# Mutating a minibinder against a DinB superfamily protein

The target was a DinB superfamily protein from Aquisphaera.

Target sequence: MNSRRMTLRFDSMDDIIPEVERLRRGCRTVGTWSLAQICQHLAMVARRVVDMPATDTPDRSQWVPPEQKAEVFRSGRIPEGLPAPDALLPPKDVDLDAAVEALRSALAYFKASDGPKVPHRFFGYLTRDEWEQLQCIHCAHHLSFAIPDATSR

Starting binder sequence: MSREEELKSLIDELKNLLVEFKEAVKEAKDYAGFFGAGMLAQKVMRVLEEIERDFPEEVDEEELKRLIEELEKIEEEGKKHLEEFKKR

Predicted structure:
């Protein structure tokens, strides 16, 4: 079975870019997105969650039961196949060098922020520690679809 | 537990999870429901990977192929259902 890397995990946001640099040296993807598209998506998400303004009227319509949140944070895995909002879909043609720099910059931007100030689409309000853990989970999810070539190790 | 008993248990678990997954896809009426169906799909995948990893020579390949095809069918139905929901 030709599948994504289910074992990929980041214990710290600092581990994300080193893995991207390894993949940048050579990889193949097993999903629909190129490595560049993956990086661009991750960058767009990291920036958006910081930039979204606080609201008194959060949309709770997609919040999941607490036990599903707990399982995601325990396992480090989110469901496959749920589409990103259209605004967060990466373009078809993405320059890899630019996408990697966008992700590096977006992660630095996230780290420097006090936010996010909005609830997560599915998990509701998160602590800062939970947001950082979720960035690691989200990055691992999408980067797991990129498989490093034997020579890029 | 013997290897034969362990494999049978994993196959039974896989079949039960597929039933649950199919029902979850059918009953999903909001994004939380679709999220829950996705969690069941992940459980199915984990059990399937364990069977293929740990029992590659013991498993009935025809039965496993049929179960994988059922999984793919449910996933396709789930995608269609989710797309229809998004249009509302």
């Amino acid at each position: 079975m030709n599948s994504r890397r289910m074992t990929l995990r980041f214990d710290s946001m600092d581990d994300i870019i080193p893995e991207v640099e390894r993949l940048r040296r050579g990889c193949r993807t097993v999903g629909t997105w190129s490595l560049a598209q993956i990086c661009q998506h991750l960058a767009m998400v990291a920036r958006r969650v910081v930039d979204m303004p606080a609201t008194d009227t959060p949309d709770r319509s997609q919040w999941v039961p607490p036990e599903q949140k707990a399982e995601v944070f325990r396992s480090g895995r989110i469901p496959e196949g749920l589409p990103a909002p259209d605004a967060l879909l990466p373009p078809k043609d993405v320059d890899l060098d630019a996408a990697v720099e966008a992700l590096r910059s977006a992660l630095a931007y996230f780290k420097a922020s006090d936010g996010p100030k909005v609830p997560h689409r599915f998990f509701g309000y998160l602590t800062r520690d939970e947001w950082e853990q979720l960035q690691c989970i989200h990055c691992a999810h999408h980067l797991s679809f990129a498989i490093p070539d034997a020579t890029s190790r | 537990m013997s290897r034969e008993e362990e494999l049978k248990s994993l196959i039974d678990e896989l079949k039960n999870l597929l039933v649950e997954f199919k029902e979850a896809v059918k009953e999903a009426k909001d994004y939380a429901g679709f999220f829950g169906a996705g969690m069941l799909a992940q459980k199915v995948m984990r059990v399937l990977e364990e069977i293929e990893r740990d029992f590659p020579e013991e498993v009935d390949e025809e039965e496993l192929k049929r179960l994988i095809e059922e999984l793919e069918k449910i996933e396709e139905e789930g995608k269609k259902h989710l797309e229809e929901f998004k249009k509302r």

All structures and binding effects described here were computed, and none was measured.

## Round 1: Y31→K

With Y31→K, in the binder's second helix, predicted binding was essentially unchanged. The tyrosine had rested against target Q62. Lysine kept that contact and reached target F122, but brought its positive charge near target R121. The added packing and the repulsion may have offset each other. The starting design remained the current lead.

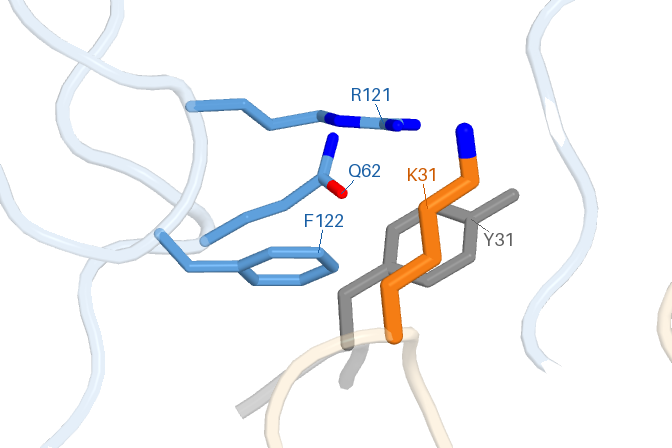
Y31→K, with the old side chain in gray, the new one in orange, and target Q62, R121 and F122 in blue. Here and below, any dashes link polar atoms that lie close in one sampled model; the text follows the consensus of the predictions, so the two can differ.

## Round 2: F35→L

Predicted affinity decreased sharply with F35→L, also in helix 2, and the mutation was dropped. The phenylalanine had nestled among target V64, V72, P79, L82, F122 and F123, a hydrophobic patch. The leucine variant could not be placed reliably on the target, which suggested that a smaller, nonaromatic side chain was a poor match for this patch.

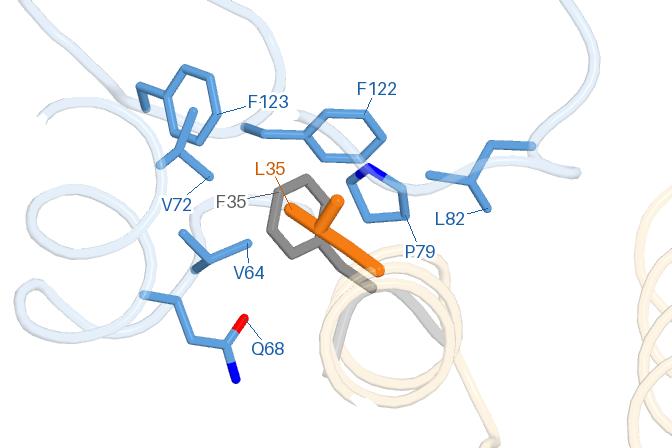
F35→L amid target V64, V72, P79, L82, F122 and F123.

## Round 3: F35→W + L82→Y

The pair F35→W + L82→Y was predicted to be severely damaging and was discarded. Binder L82, in helix 3, had only grazed target G81 and P83. No dependable bound arrangement emerged, so the new contacts were unknown. The bulkier tryptophan may have fitted the hydrophobic patch badly, but this round could not separate the mutations.

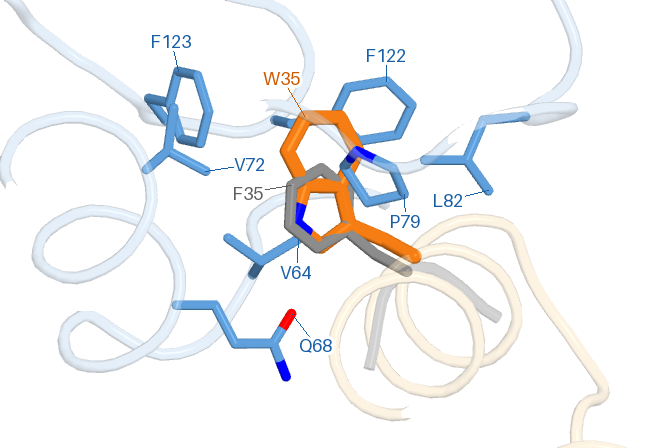
F35→W with target V64, V72, P79, L82, F122 and F123.

## Round 4: A32→K + Q42→S

With A32→K + Q42→S, both in helix 2, computed binding went up greatly. Binder A32 had touched target V64. Lysine kept that contact, lay against target Q62 and formed a backbone hydrogen bond to it, while binder Y31 traded its packing on Q62 for a backbone hydrogen bond. Binder Q42 had brushed target residues R77 to E80, whereas serine made no lasting contact.

A better hold on the Q62 loop, removal of an unproductive glutamine, or both could explain the gain. This design became the current lead.

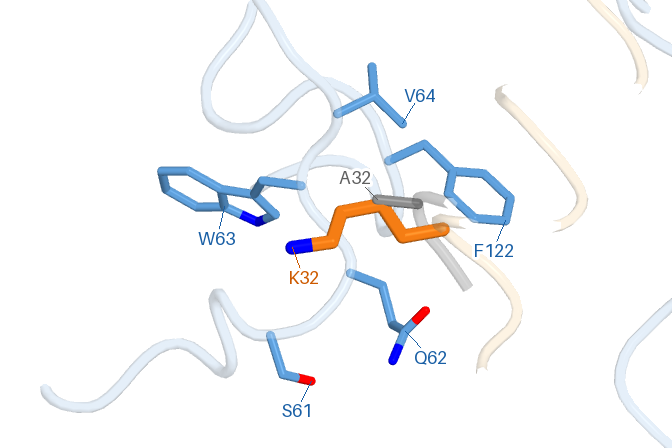
A32→K beside target Q62, W63 and V64.

## Round 5: M39→S + K86→R

Predicted binding was reduced by M39→S + K86→R, and neither mutation was kept. Binder M39, in helix 2, had spanned target Q68, E71, V72 and P79, of which serine retained only Q68. In helix 3, arginine met target P83 just as lysine had.

Hydrogen bonds appeared from binder K32 to the target W63 backbone and from binder S42 to target E71, while binder Y31 lost its bond to target Q62. A small polar residue at 39 may have offered too little nonpolar surface, although its effect was not isolated.

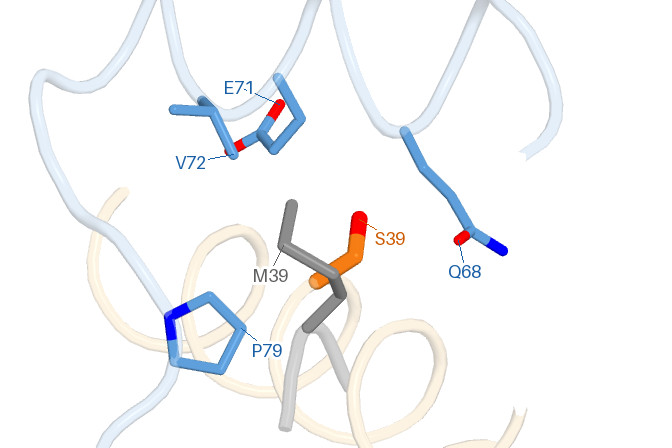
M39→S facing target Q68, E71, V72 and P79.

## Round 6: R46→E

The charge reversal R46→E, in helix 2, left predicted affinity about the same. Arginine had sat near the likewise positive target R74. Glutamate formed a salt bridge with R74 but lay near the negative target E71, so one repulsion apparently replaced another. The current lead kept R46.

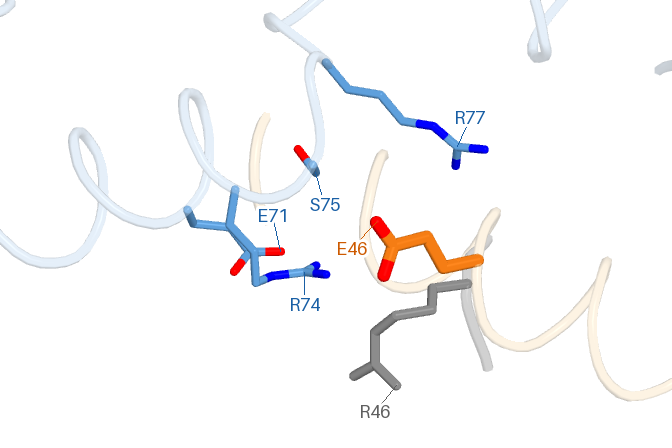
R46→E near target E71, R74, S75 and R77.

## Round 7: F35→Y

Computed binding went down steeply with F35→Y, so phenylalanine stayed. Its ring had contacted target Q68 as well as the hydrophobic patch, whereas the tyrosine variant had no trustworthy placement. Tyrosine differs only by a hydroxyl, and burying that polar group among nonpolar side chains was plausibly costly.

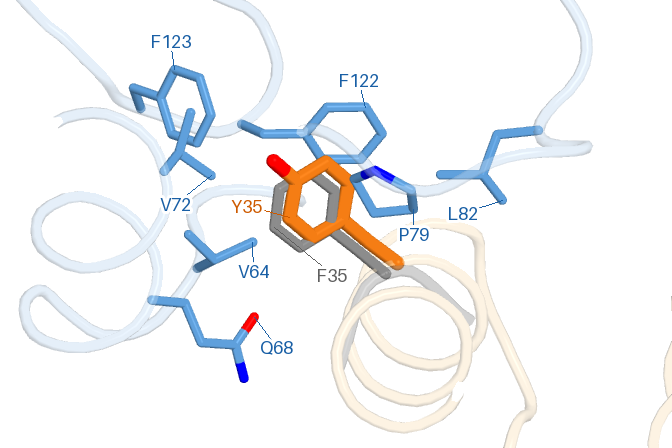
F35→Y among target V64, Q68, V72, P79, L82, F122 and F123.

## Round 8: M39→V

The mutation M39→V was predicted to be advantageous and joined the current lead. Valine kept methionine's contacts with target Q68 and E71 but gave up V72 and P79. Binder S42 now met target R77, and binder K43 met target E71. Binder K32 gained a hydrogen bond to the target W63 backbone, although the backbone bonds from binder Y31 and K32 to target Q62 disappeared.

A compact side chain may have let the helix settle differently while still supplying nonpolar surface that serine lacked.

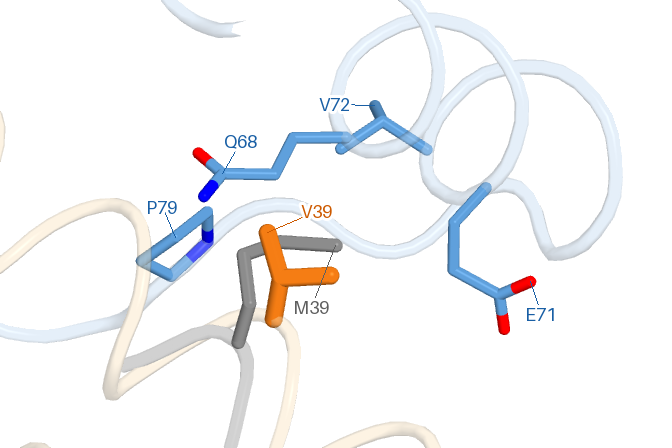
M39→V facing target Q68, E71, V72 and P79.

## Round 9: F35→W

On its own, F35→W greatly reduced predicted binding and was not adopted. Tryptophan still touched target P79, L82, F122 and F123 and added I78, but lost V64 and V72. Neighboring contacts shifted too, with binder S42 leaving target R77. The larger ring seemed unable to sit as phenylalanine had, which could also account for round 3.

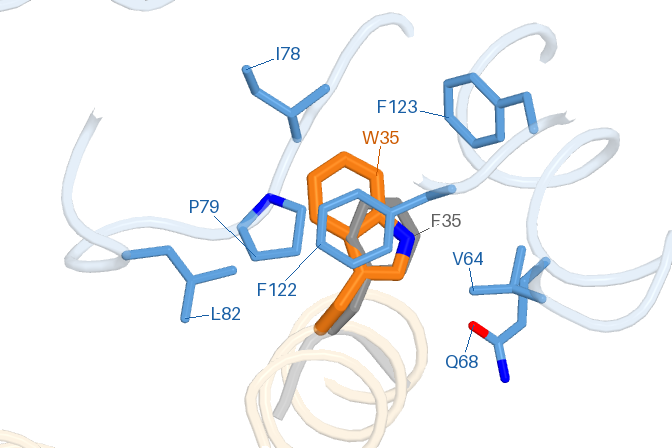
F35→W with target V64, I78, P79, L82, F122 and F123.

## Round 10: R46→E

When R46→E was made in the design carrying V39, predicted affinity increased. Here arginine had formed a salt bridge with target E71 and touched S75, while lying near the positive R74. Glutamate bridged to both target R74 and R77 and rested against R77, though it was close to E71.

The R77 interaction, absent in round 6, probably tipped the balance, illustrating how a mutation's value can depend on its neighbors. E46 was carried forward in the current lead.

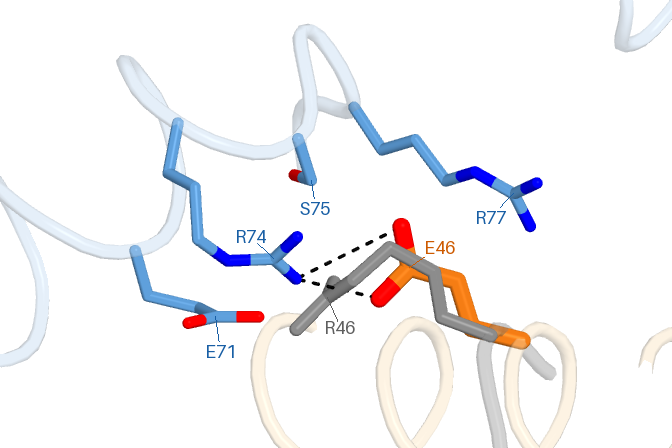
R46→E alongside target E71, R74, S75 and R77.

## Round 11: K32→Q + G38→N

After K32→Q + G38→N, computed binding went down sharply, and both were set aside. Binder K32 had lain along target Q62, W63 and V64. Glutamine packed only against Q62, with a hydrogen bond to the W63 backbone. In helix 2, binder G38 had scarcely reached target P79, whereas asparagine sat against it. Lost packing at 32 or crowding at 38 could have been responsible.

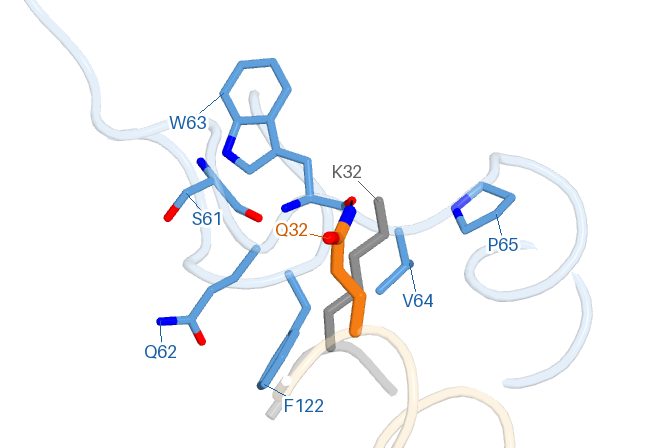
K32→Q beside target Q62, W63 and V64.

## Round 12: S42→D + E46→D

Predicted affinity decreased with S42→D + E46→D, leaving the current lead in place. Binder D42 touched target R77 as serine had. Binder D46 kept the salt bridges to target R74 and R77 and stayed near E71, but no longer packed against R77. Aspartate's shorter reach or its weaker tendency to form helices may have mattered, but neither mutation was tested alone.

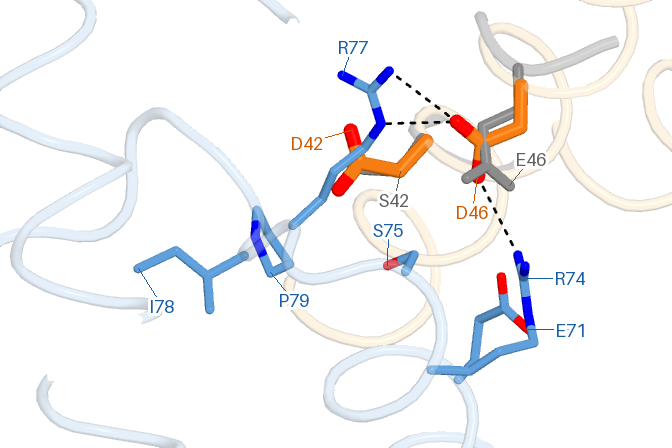
S42→D + E46→D near target E71, R74, R77 and P79.

## Round 13: G38→Y + K79→F

The combination G38→Y + K79→F was predicted to be highly damaging and was rejected. Tyrosine lay against target P79, which glycine had only skimmed, and binder K32 lost its packing on target W63. Binder position 79, in helix 3, made no persistent target contact with either side chain. Together with round 11, this suggested that position 38 had little room, although a second mutation clouded each result.

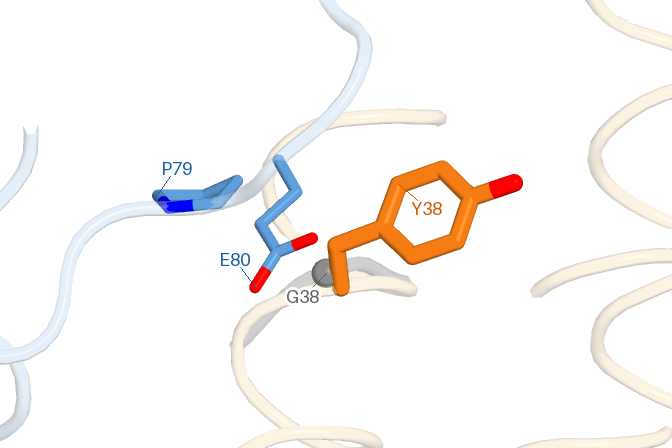
G38→Y next to target P79 and E80.

## Round 14: Y31→E

Computed binding held roughly level with Y31→E, and the current lead retained tyrosine. That ring had contacted target P83, R121 and F122. Glutamate kept F122, formed a salt bridge with R121 and made a backbone hydrogen bond to target Q62. However, binder K32 lost its contact with target W63, and binder L82 parted from target L82. The polar gains may have merely balanced the lost packing.

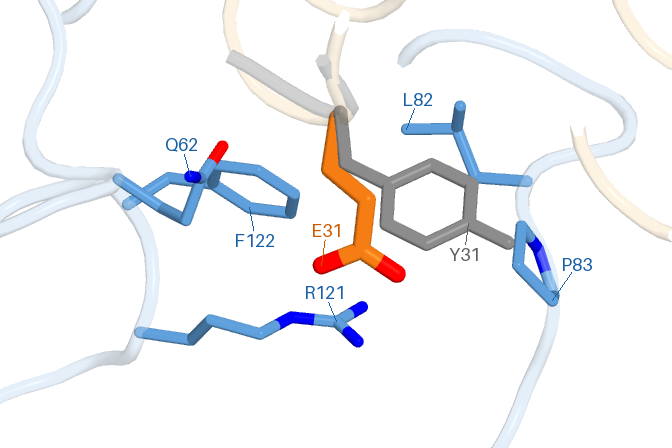
Y31→E with target Q62, P83, R121 and F122.

## Round 15: L82→I

In binder helix 3, L82→I was predicted to be tolerated, with no clear change in binding, and was not carried forward. Leucine had rested on target G81 and L82, while isoleucine only brushed those residues and P83. This packing therefore seemed to contribute little.

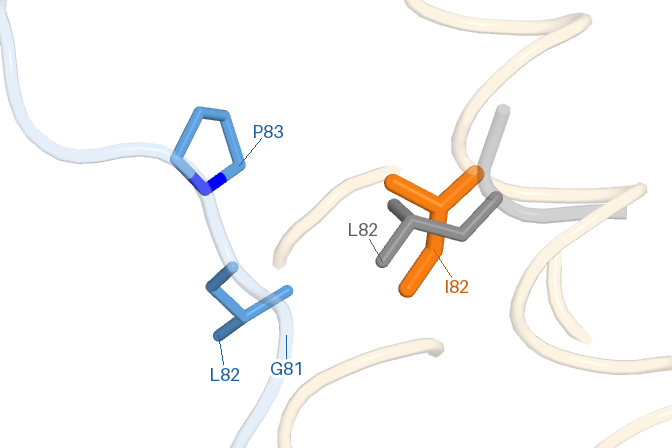
Binder L82→I opposite target G81, L82 and P83.

## The final design and what the target favors

The best design came from round 10 and carried A32→K + M39→V + Q42→S + R46→E. Its predicted binding was greatly improved over the start, and its interface was modelled with confidence.

Final binder sequence: MSREEELKSLIDELKNLLVEFKEAVKEAKDYKGFFGAGVLASKVMEVLEEIERDFPEEVDEEELKRLIEELEKIEEEGKKHLEEFKKR

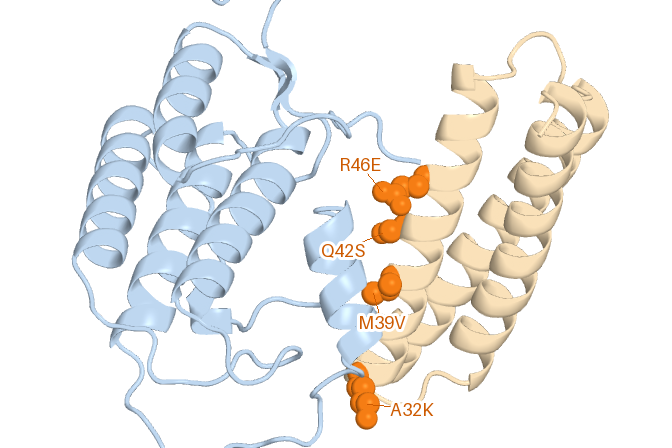
The final complex, with the target in pale blue, the binder in pale orange, and side chains that differ from the start as orange spheres.

The predictions favored an interface built on binder helix 2 and anchored by F35 in the patch of target V64, V72, P79, L82, F122 and F123. Around that anchor they favored a compact, nonpolar valine at 39 and, as a pair, lysine at 32 along target Q62 to V64 and a small serine at 42. With V39 present, they preferred glutamate at 46, facing target R74 and R77, and binder E49 also formed a salt bridge with R77. Binder positions 31 and 82 accepted the substitutions tried without benefit.

Above all, the predictions argued against replacing F35, even with leucine, tyrosine or tryptophan. Less conclusively, because these mutations came in pairs, they disfavored larger residues in place of G38, serine at 39, and aspartates at 42 and 46.